# Fitting a nanobody to a heme-binding protein from Demequina

An acidic protein surface poses a problem for any binder: covering a carboxylate strips away its water, and something has to compensate. This site on a heme-binding protein from Demequina mixes acidic helical faces with nonpolar patches and a proline-rich tail. The binder is a 118-residue nanobody.

Target sequence: MSAAPAEPQPAVDRRTQLELQDAELTLARFDLDDAWWLGSWIVAHSREHSYRVAVDIRRVNQVLFHAALPGATPDNEHWIAQKSATCLRMERASSLVSLQFEAMGLDPLRGWLPEGALAAGGSVPIKVTGAGTVAAVTVSGLSSDDDHDVAVAALEALREHQG

Starting nanobody: EVQLVESGGGLVQPGGSLRLSCTASGMIDDIRIMGWYRQAPGNQRELAATIAFAGAKAYADSVKGRFTISRDKNTVYLQMNSLKPEDTAVYYCHLELRITLDESEYYWGQGTQVTVSS

Computed backbone of the complex, before any changes:
């Protein structure tokens, strides 16, 4: 069957998609071996697709994994700091925080959060059953949506790995 | 021209299973998202399941645990288990192509009827 370009029908509401992912994505545990596994997955995936990204997994006061792949720049480090701070403070994906600001009529890139942290997509909370958000995984270097999707796919892969 | 070829719909009894497939062909350069939406009579079209290029998935609460989405290159599959009368709807294949850094194009299949009835 031939497909035409979509009329302006309700395409996927990105917010709805993100909310469904966030509600479902919880791990049984997250230790330092898991952090290594998760970061390594993202690096391998990114290298396979020649992504020019930096990857970060951190707690509030501790970096657990960090890699800058070929083509990453110091600007990626700036965005990792902004995105992960947003994610850790709000305990929500930075994509969701960004959309919440937009829904309120606020520019998510205006530093509304304490310390001026910016709400750009690409940082996803690492949540553990019974413990809540314990860390954030962040990708920087693709579009905000793609950065987010890589992080979520990696977490889904880790959850499957944990069995 | 982009074409979406859907298959797998039909009539099934409650508790049964169906597997939908949809293959995108033509000028397919950069798939961002593929998936399935459904529309029951009198309702708005709603997300059933989507999968992003990297593998990130989203499922509606109403199908979570019963439906499984997967993708192999340009083909998306929806395995629908434990079907209920409430799952009766037209299921539309959805495709989002990235055209430029800031632009996407969206495509819909013609839809395939799924009917869950005794």
């Amino acid at each position: 069957m031939s497909a035409a370009p979509a009329e302006p029908q309700p395409a996927v509401d990105r917010r709805t998609q993100l909310e469904l992912q966030d509600a479902e994505l919880t791990l049984a545990r997250f230790d330092l071996d898991d952090a290594w596994w998760l970061g390594s997955w993202i690096v391998a995936h990114s290298r396979e697709h020649s992504y020019r990204v930096a990857v970060d997994i951190r707690r509030v006061n501790q970096v657990l994994f960090h890699a800058a792949l070929p083509g990453a720049t110091p600007d990626n480090e700036h965005w990792i700091a902004q995105k992960s701070a947003t994610c850790l403070r709000m305990e929500r994906a930075s994509s969701l925080v960004s959309l919440q600001f937009e829904a309120m009529g606020l520019d998510p890139l205006r530093g509304w959060l304490p310390e001026g942290a910016l709400a750009a997509g690409g940082s996803v909370p690492i949540k553990v059953t019974g413990a809540g958000t314990v860390a954030a995984v962040t990708v920087s270097g693709l579009s905000s949506d793609d950065d987010h999707d890589v992080a979520v796919a990696a977490l889904e892969a880790l959850r499957e790995h944990q069995g | 021209e982009v074409q979406l070829v859907e298959s797998g719909g039909g009539l099934v009894q409650p508790g049964g299973s169906l597997r939908l497939s949809c293959t995108a062909s033509g000028m397919i350069d950069d798939i961002r998202i593929m998936g399935w939406y459904r529309q029951a009579p009198g309702n708005q079209r709603e997300l059933a399941a989507t999968i992003a290029f990297a593998g990130a998935k989203a499922y509606a609460d109403s199908v979570k645990g019963r439906f499984t989405i997967s993708r192999d290159k340009n083909t998306v599959y929806l395995q629908m288990n434990s079907l209920k009368p409430e799952d009766t709807a037209v299921y539309y294949c959805h495709l989002e192509l990235r055209i430029t850094l800031d632009e996407s194009e969206y495509y819909w299949g013609q839809g395939t009827q799924v009917t869950v009835s005794s």

All structures and effects here come from computational prediction, not measurement. Numbering runs sequentially along each chain, without an antibody scheme. Each mutant is compared with the parent sequence, meaning the best design so far.

## CDR1 and CDR2 against the helices

What does R32→D do in CDR1?

Result: It is predicted to diminish binding sharply, and the parent sequence stays. The binder's arginine forms salt bridges with target D146 and D149, despite lying near target R14. The mutant has no reliable placement, probably because aspartate turns that attraction into repulsion.

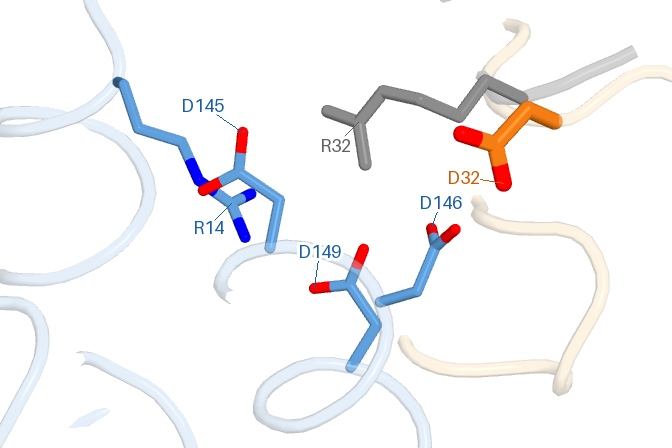
R32→D overlaid on the parent's pose near target R14, D145, D146 and D149, with the old side chain gray, the new one orange and target residues blue. In every panel, a dashed line is a polar contact in that particular model; the discussion ignores those that don't recur across predictions.

How does T50→S fare in CDR2?

Result: It is expected to hurt badly and is dropped. Binder T50 only grazes target Q17, and serine keeps the hydroxyl while losing a methyl group. So faint a contact does not explain why the docking becomes uncertain.

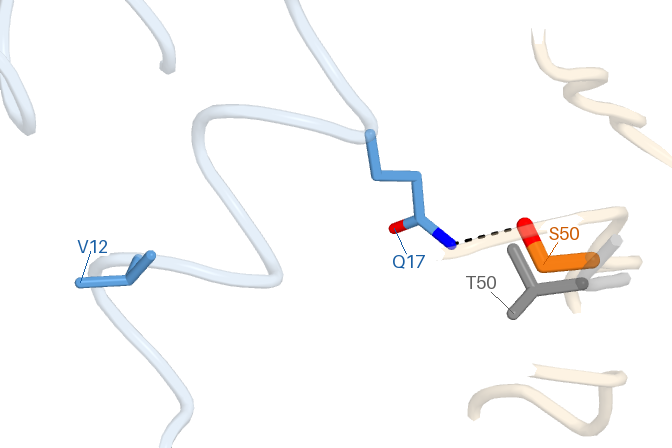
T50→S beside target V12 and Q17.

What about A52→I, further along CDR2?

Result: The edit is predicted to be very damaging, so alanine remains. It rests against target D149, whereas the mutant has no dependable pose. A branched, greasy side chain may be too bulky beside that carboxylate.

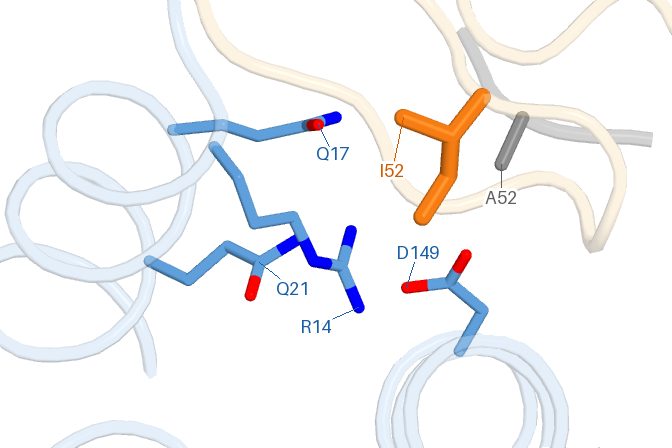
A52→I with target R14, Q17, Q21 and D149.

What happens with K57→N/H94→I, in CDR2 and CDR3?

Result: The pair is predicted to diminish binding greatly and is discarded. Binder K57 makes a salt bridge and a backbone hydrogen bond with target E156, while binder H94 has no consistent contact. Neutral asparagine cannot form that salt bridge, but either edit could be what leaves the pose unresolved.

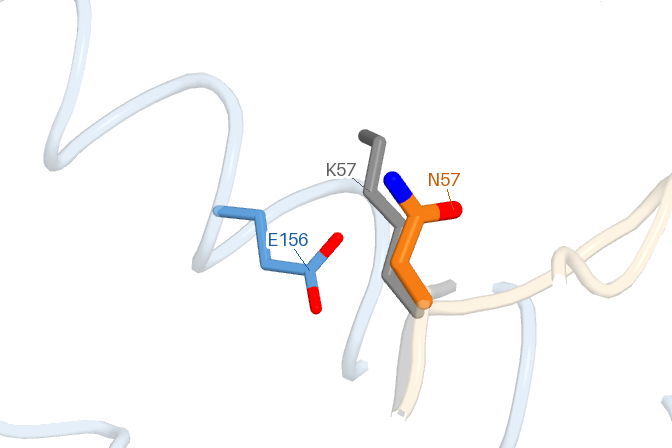
K57→N overlaid on the parent's pose beside target E156.

And A58→K, one position on in CDR2?

Result: This is expected to hurt severely, leaving the parent sequence unchanged. The alanine sits against target Q17, and the lysine mutant cannot be placed with confidence. A larger side chain may crowd that helix.

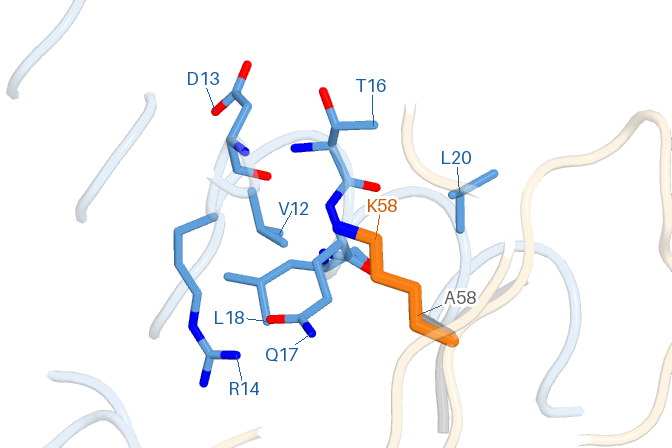
A58→K overlaid on the parent's pose among target residues including R14, Q17 and L20.

How does A56→G/T100→S, spanning CDR2 and CDR3, compare?

Result: It is predicted to be highly damaging, and neither edit is kept. Binder A56 nestles against target D149, V152 and A153, while binder T100 has no lasting partner. Glycine removes the packing methyl, a possible cause of the uncertain docking, though the edits are not separated.

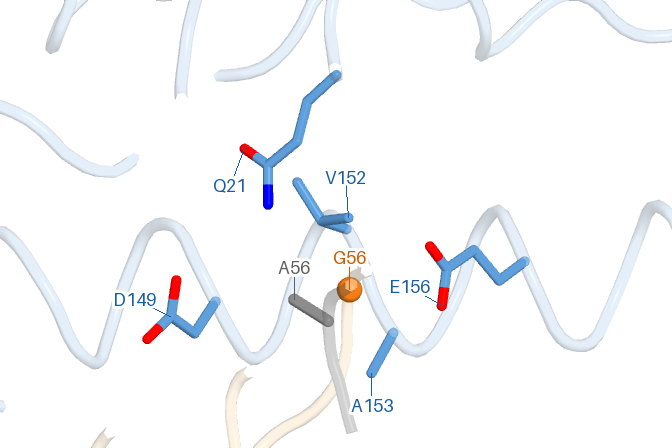
A56→G with target Q21, D149, V152, A153 and E156.

What follows from I33→F/F53→L, in CDR1 and CDR2?

Result: The combination is predicted to diminish binding steeply and is set aside. In the parent sequence, binder I33 brushes target Q17 and binder F53 lies against target H49. One position gains a ring as the other loses one, and with no trustworthy pose, this mutant alone cannot tell which matters.

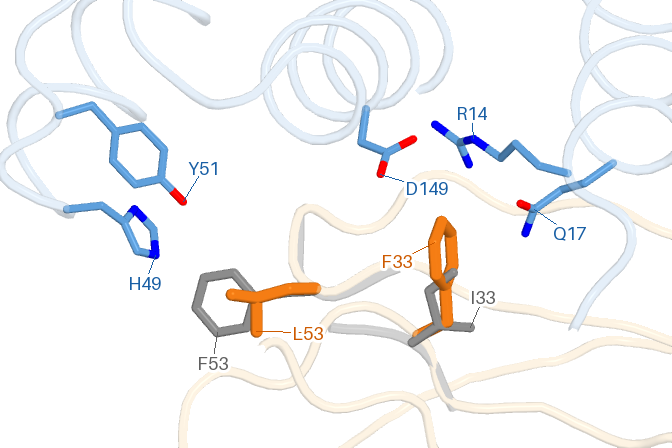
I33→F/F53→L with target R14, Q17, H49, Y51 and D149.

## The edges of the helical contact

What does G55→D do within CDR2?

Result: It is predicted to boost binding greatly, and the mutant becomes the parent sequence. Glycine skims target A153 and E156, and aspartate merely skims E156. The notable change is nearby, where binder F53 gains packing against target L142, D149 and V150. Meanwhile, binder A52 loses target D149, binder A56 loses target A153, and binder L4 leaves target A3.

Aspartate is less flexible than glycine and suits tight turns, so it may favor a loop shape that seats the phenylalanine better.

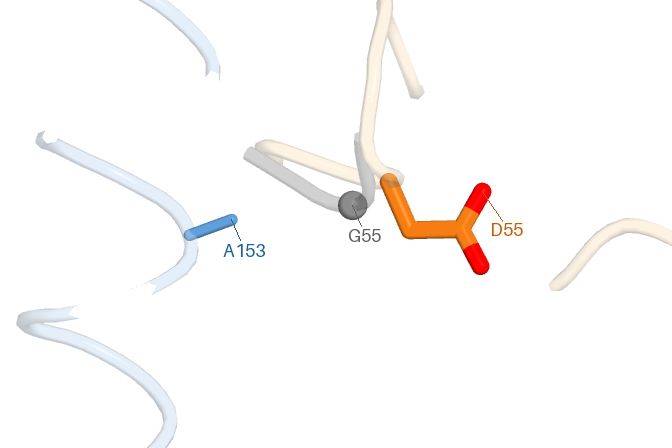
G55→D beside target A153.

How does I33→G fare in CDR1?

Result: It is predicted to be advantageous and joins the parent sequence. Isoleucine only glances off target R14 and Q17, and glycine makes no regular contact. However, binder F53 gains a backbone hydrogen bond to target D149. Removing bulk may let the neighboring loop settle, which is compatible with the poor showing of the mutant carrying phenylalanine at 33.

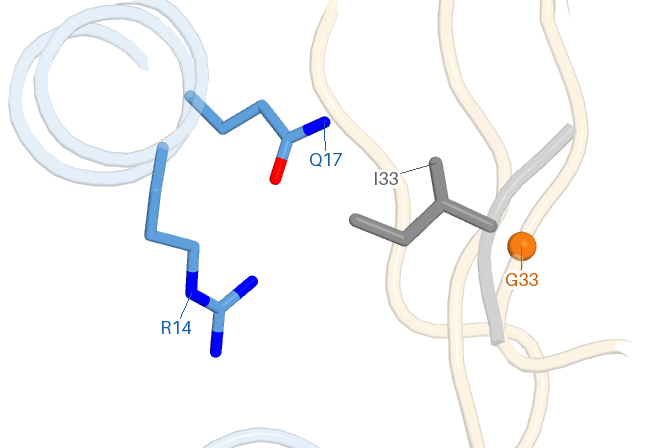
I33→G near target R14 and Q17.

What about Y59→W/Y107→G, in CDR2 and CDR3?

Result: The pair is predicted to be tolerated, with no real gain, and is not adopted. Either aromatic at binder 59 just reaches target L20, and neither residue at binder 107 holds a contact. As the pose shifts, framework Q39 and L47 meet target P5 and Q17 respectively, while binder R32 loses a hydrogen bond to the backbone of target D145. These changes may roughly cancel.

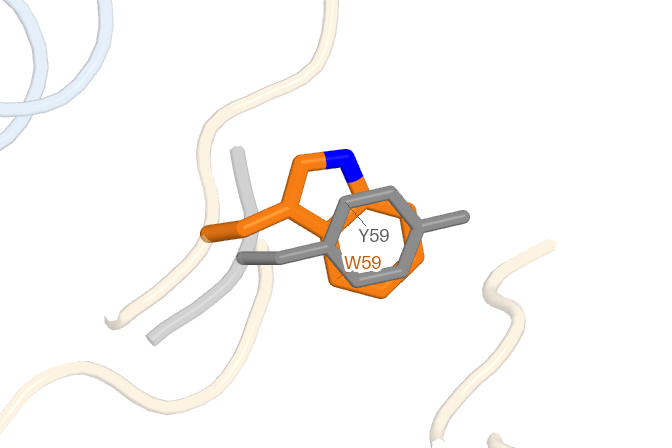
Y59→W, with no target residue close enough to draw.

## The CDR2 turn

What happens with A54→G?

Result: It is expected to hurt considerably, so alanine stays. Its methyl presses on target V150, whereas glycine only skirts target H45 and A153. Binder Y107 picks up target A3, but binder F53 loses its hydrogen bond to target D149. The methyl probably helps hold the turn in register.

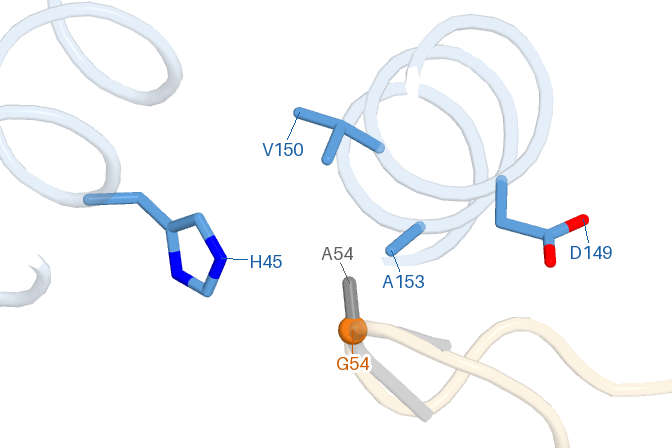
A54→G with target H45, D149, V150 and A153.

How does A56→P/Y106→K, in CDR2 and CDR3, compare?

Result: It is predicted to diminish binding substantially and goes no further. Proline keeps alanine's contacts with target D149 and V152 and adds A153. Lysine reaches target P10 where tyrosine has no stable partner, and framework R45 meets target P5. Yet binder F53 loses its hydrogen bond to target D149. Proline's constrained backbone may distort the turn, although the lysine could also contribute.

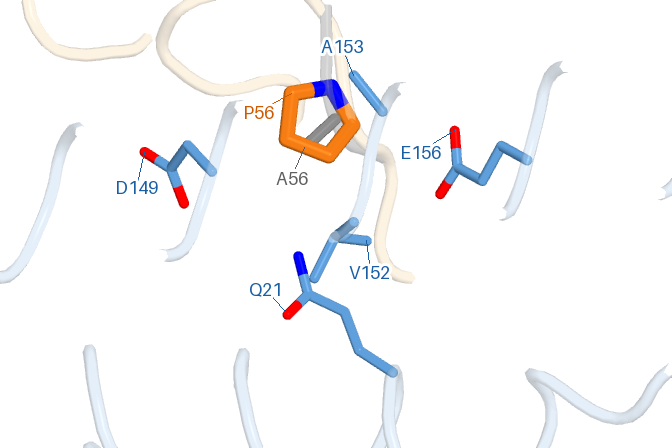
A56→P with target Q21, D149, V152, A153 and E156.

What does F53→L do by itself?

Result: The edit is predicted to be severely damaging, and phenylalanine is retained. By now it lies against target Y51, L142, D146, D149 and V150, with its backbone hydrogen-bonded to D149. The leucine mutant yields no credible pose, suggesting that this patch needs a broad, flat ring and that hydrophobicity alone is insufficient.

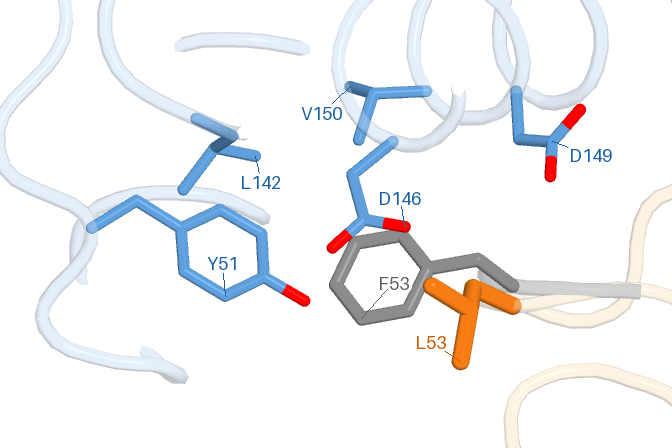
F53→L overlaid on the parent's pose among target Y51, L142, D146, D149 and V150.

## CDR3 and CDR2 around the acidic helix

What follows from T100→A/L101→R in CDR3?

Result: The pair is predicted to boost binding, and both edits enter the parent sequence. Binder 100 has no persistent contact before or after. At binder 101, leucine leans on target S143, while arginine lies along target L142 and hydrogen-bonds to its backbone. Binder E1, V2 and Y37 also engage target P5, A6 and V12 respectively, though binder R32 lets go of target D145.

Arginine's long reach and hydrogen-bond donors plausibly suit this exposed loop, but neither edit is tested alone.

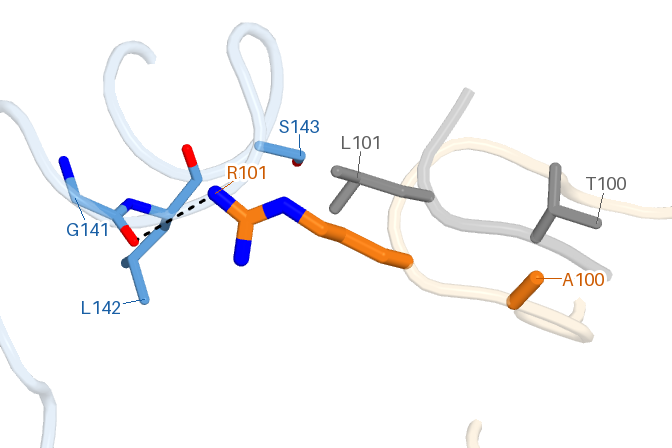
T100→A/L101→R beside target G141, L142 and S143.

How does A54→M fare in CDR2?

Result: It is expected to hurt a great deal and is not carried forward. Methionine extends beyond alanine's partner, target V150, to W41, H45 and Y51, and binder R32 regains target D145. However, binder E1 leaves target P5, and binder F53 loses its hydrogen bond to target D149. Glycine at 54 costs that same bond, so alanine's size seems to set the spacing.

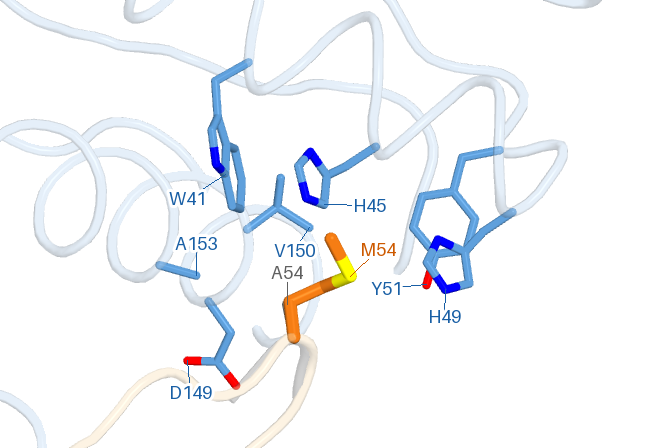
A54→M among target residues including W41, H45, Y51 and V150.

What about A58→V/R101→D, in CDR2 and CDR3?

Result: This mutant is predicted to be deeply damaging, and the parent sequence stands. It gives no convincing docking. Valine adds bulk where alanine meets target Q17, as lysine did. Aspartate cannot donate arginine's hydrogen bond to the backbone of target L142, and it brings negative charge toward an acidic region. Either could be responsible.

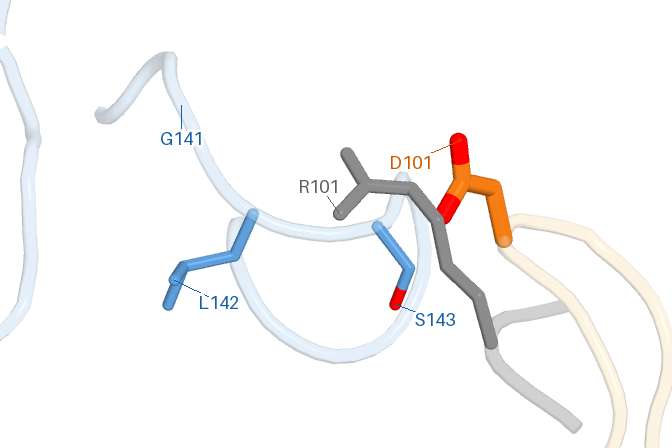
R101→D beside target G141, L142 and S143.

## The whole interface

The best design carries I33→G/G55→D/T100→A/L101→R. It has a confidently modelled interface and is predicted to bind far better than the starting nanobody.

Final nanobody: EVQLVESGGGLVQPGGSLRLSCTASGMIDDIRGMGWYRQAPGNQRELAATIAFADAKAYADSVKGRFTISRDKNTVYLQMNSLKPEDTAVYYCHLELRIARDESEYYWGQGTQVTVSS

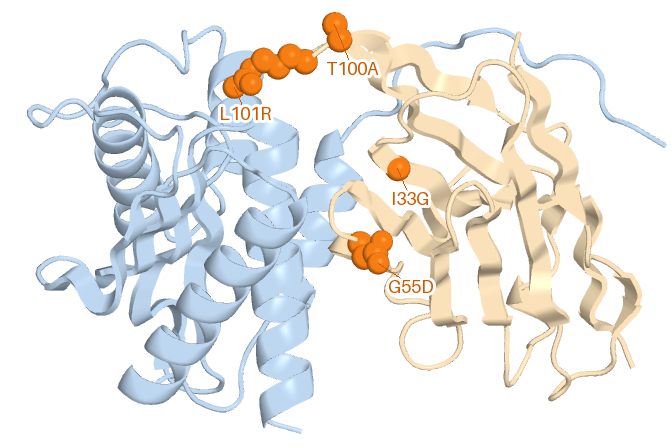
The final complex, with the target pale blue, the binder pale orange and side chains that differ from the start as orange spheres.

The predictions favor positive side chains facing the target's acidic helix: binder R32 pairs with target D146 and D149, and binder R98 with D146. They also favor lysine at binder 57, near target E156, and arginine at 101, against target L142, though both are tested only alongside other edits.

At the center, they favor phenylalanine at binder 53, covering the patch around target Y51 and V150 with its backbone bonded to target D149. Around it they prefer alanine at binder 54, aspartate at 55, glycine at 33, threonine at 50 and small side chains at 52 and 58. Alanine at 56 fares better than glycine or proline, again only in paired edits. Further out, the binder's framework and Y106 and Y107 support the target's N-terminal tail.

The predictions argue against negative charge at binder 32, leucine at 53, shrinking or enlarging 54, and added bulk at 52 or 58. Above all, they favor keeping F53 seated, even over edits that create more contacts.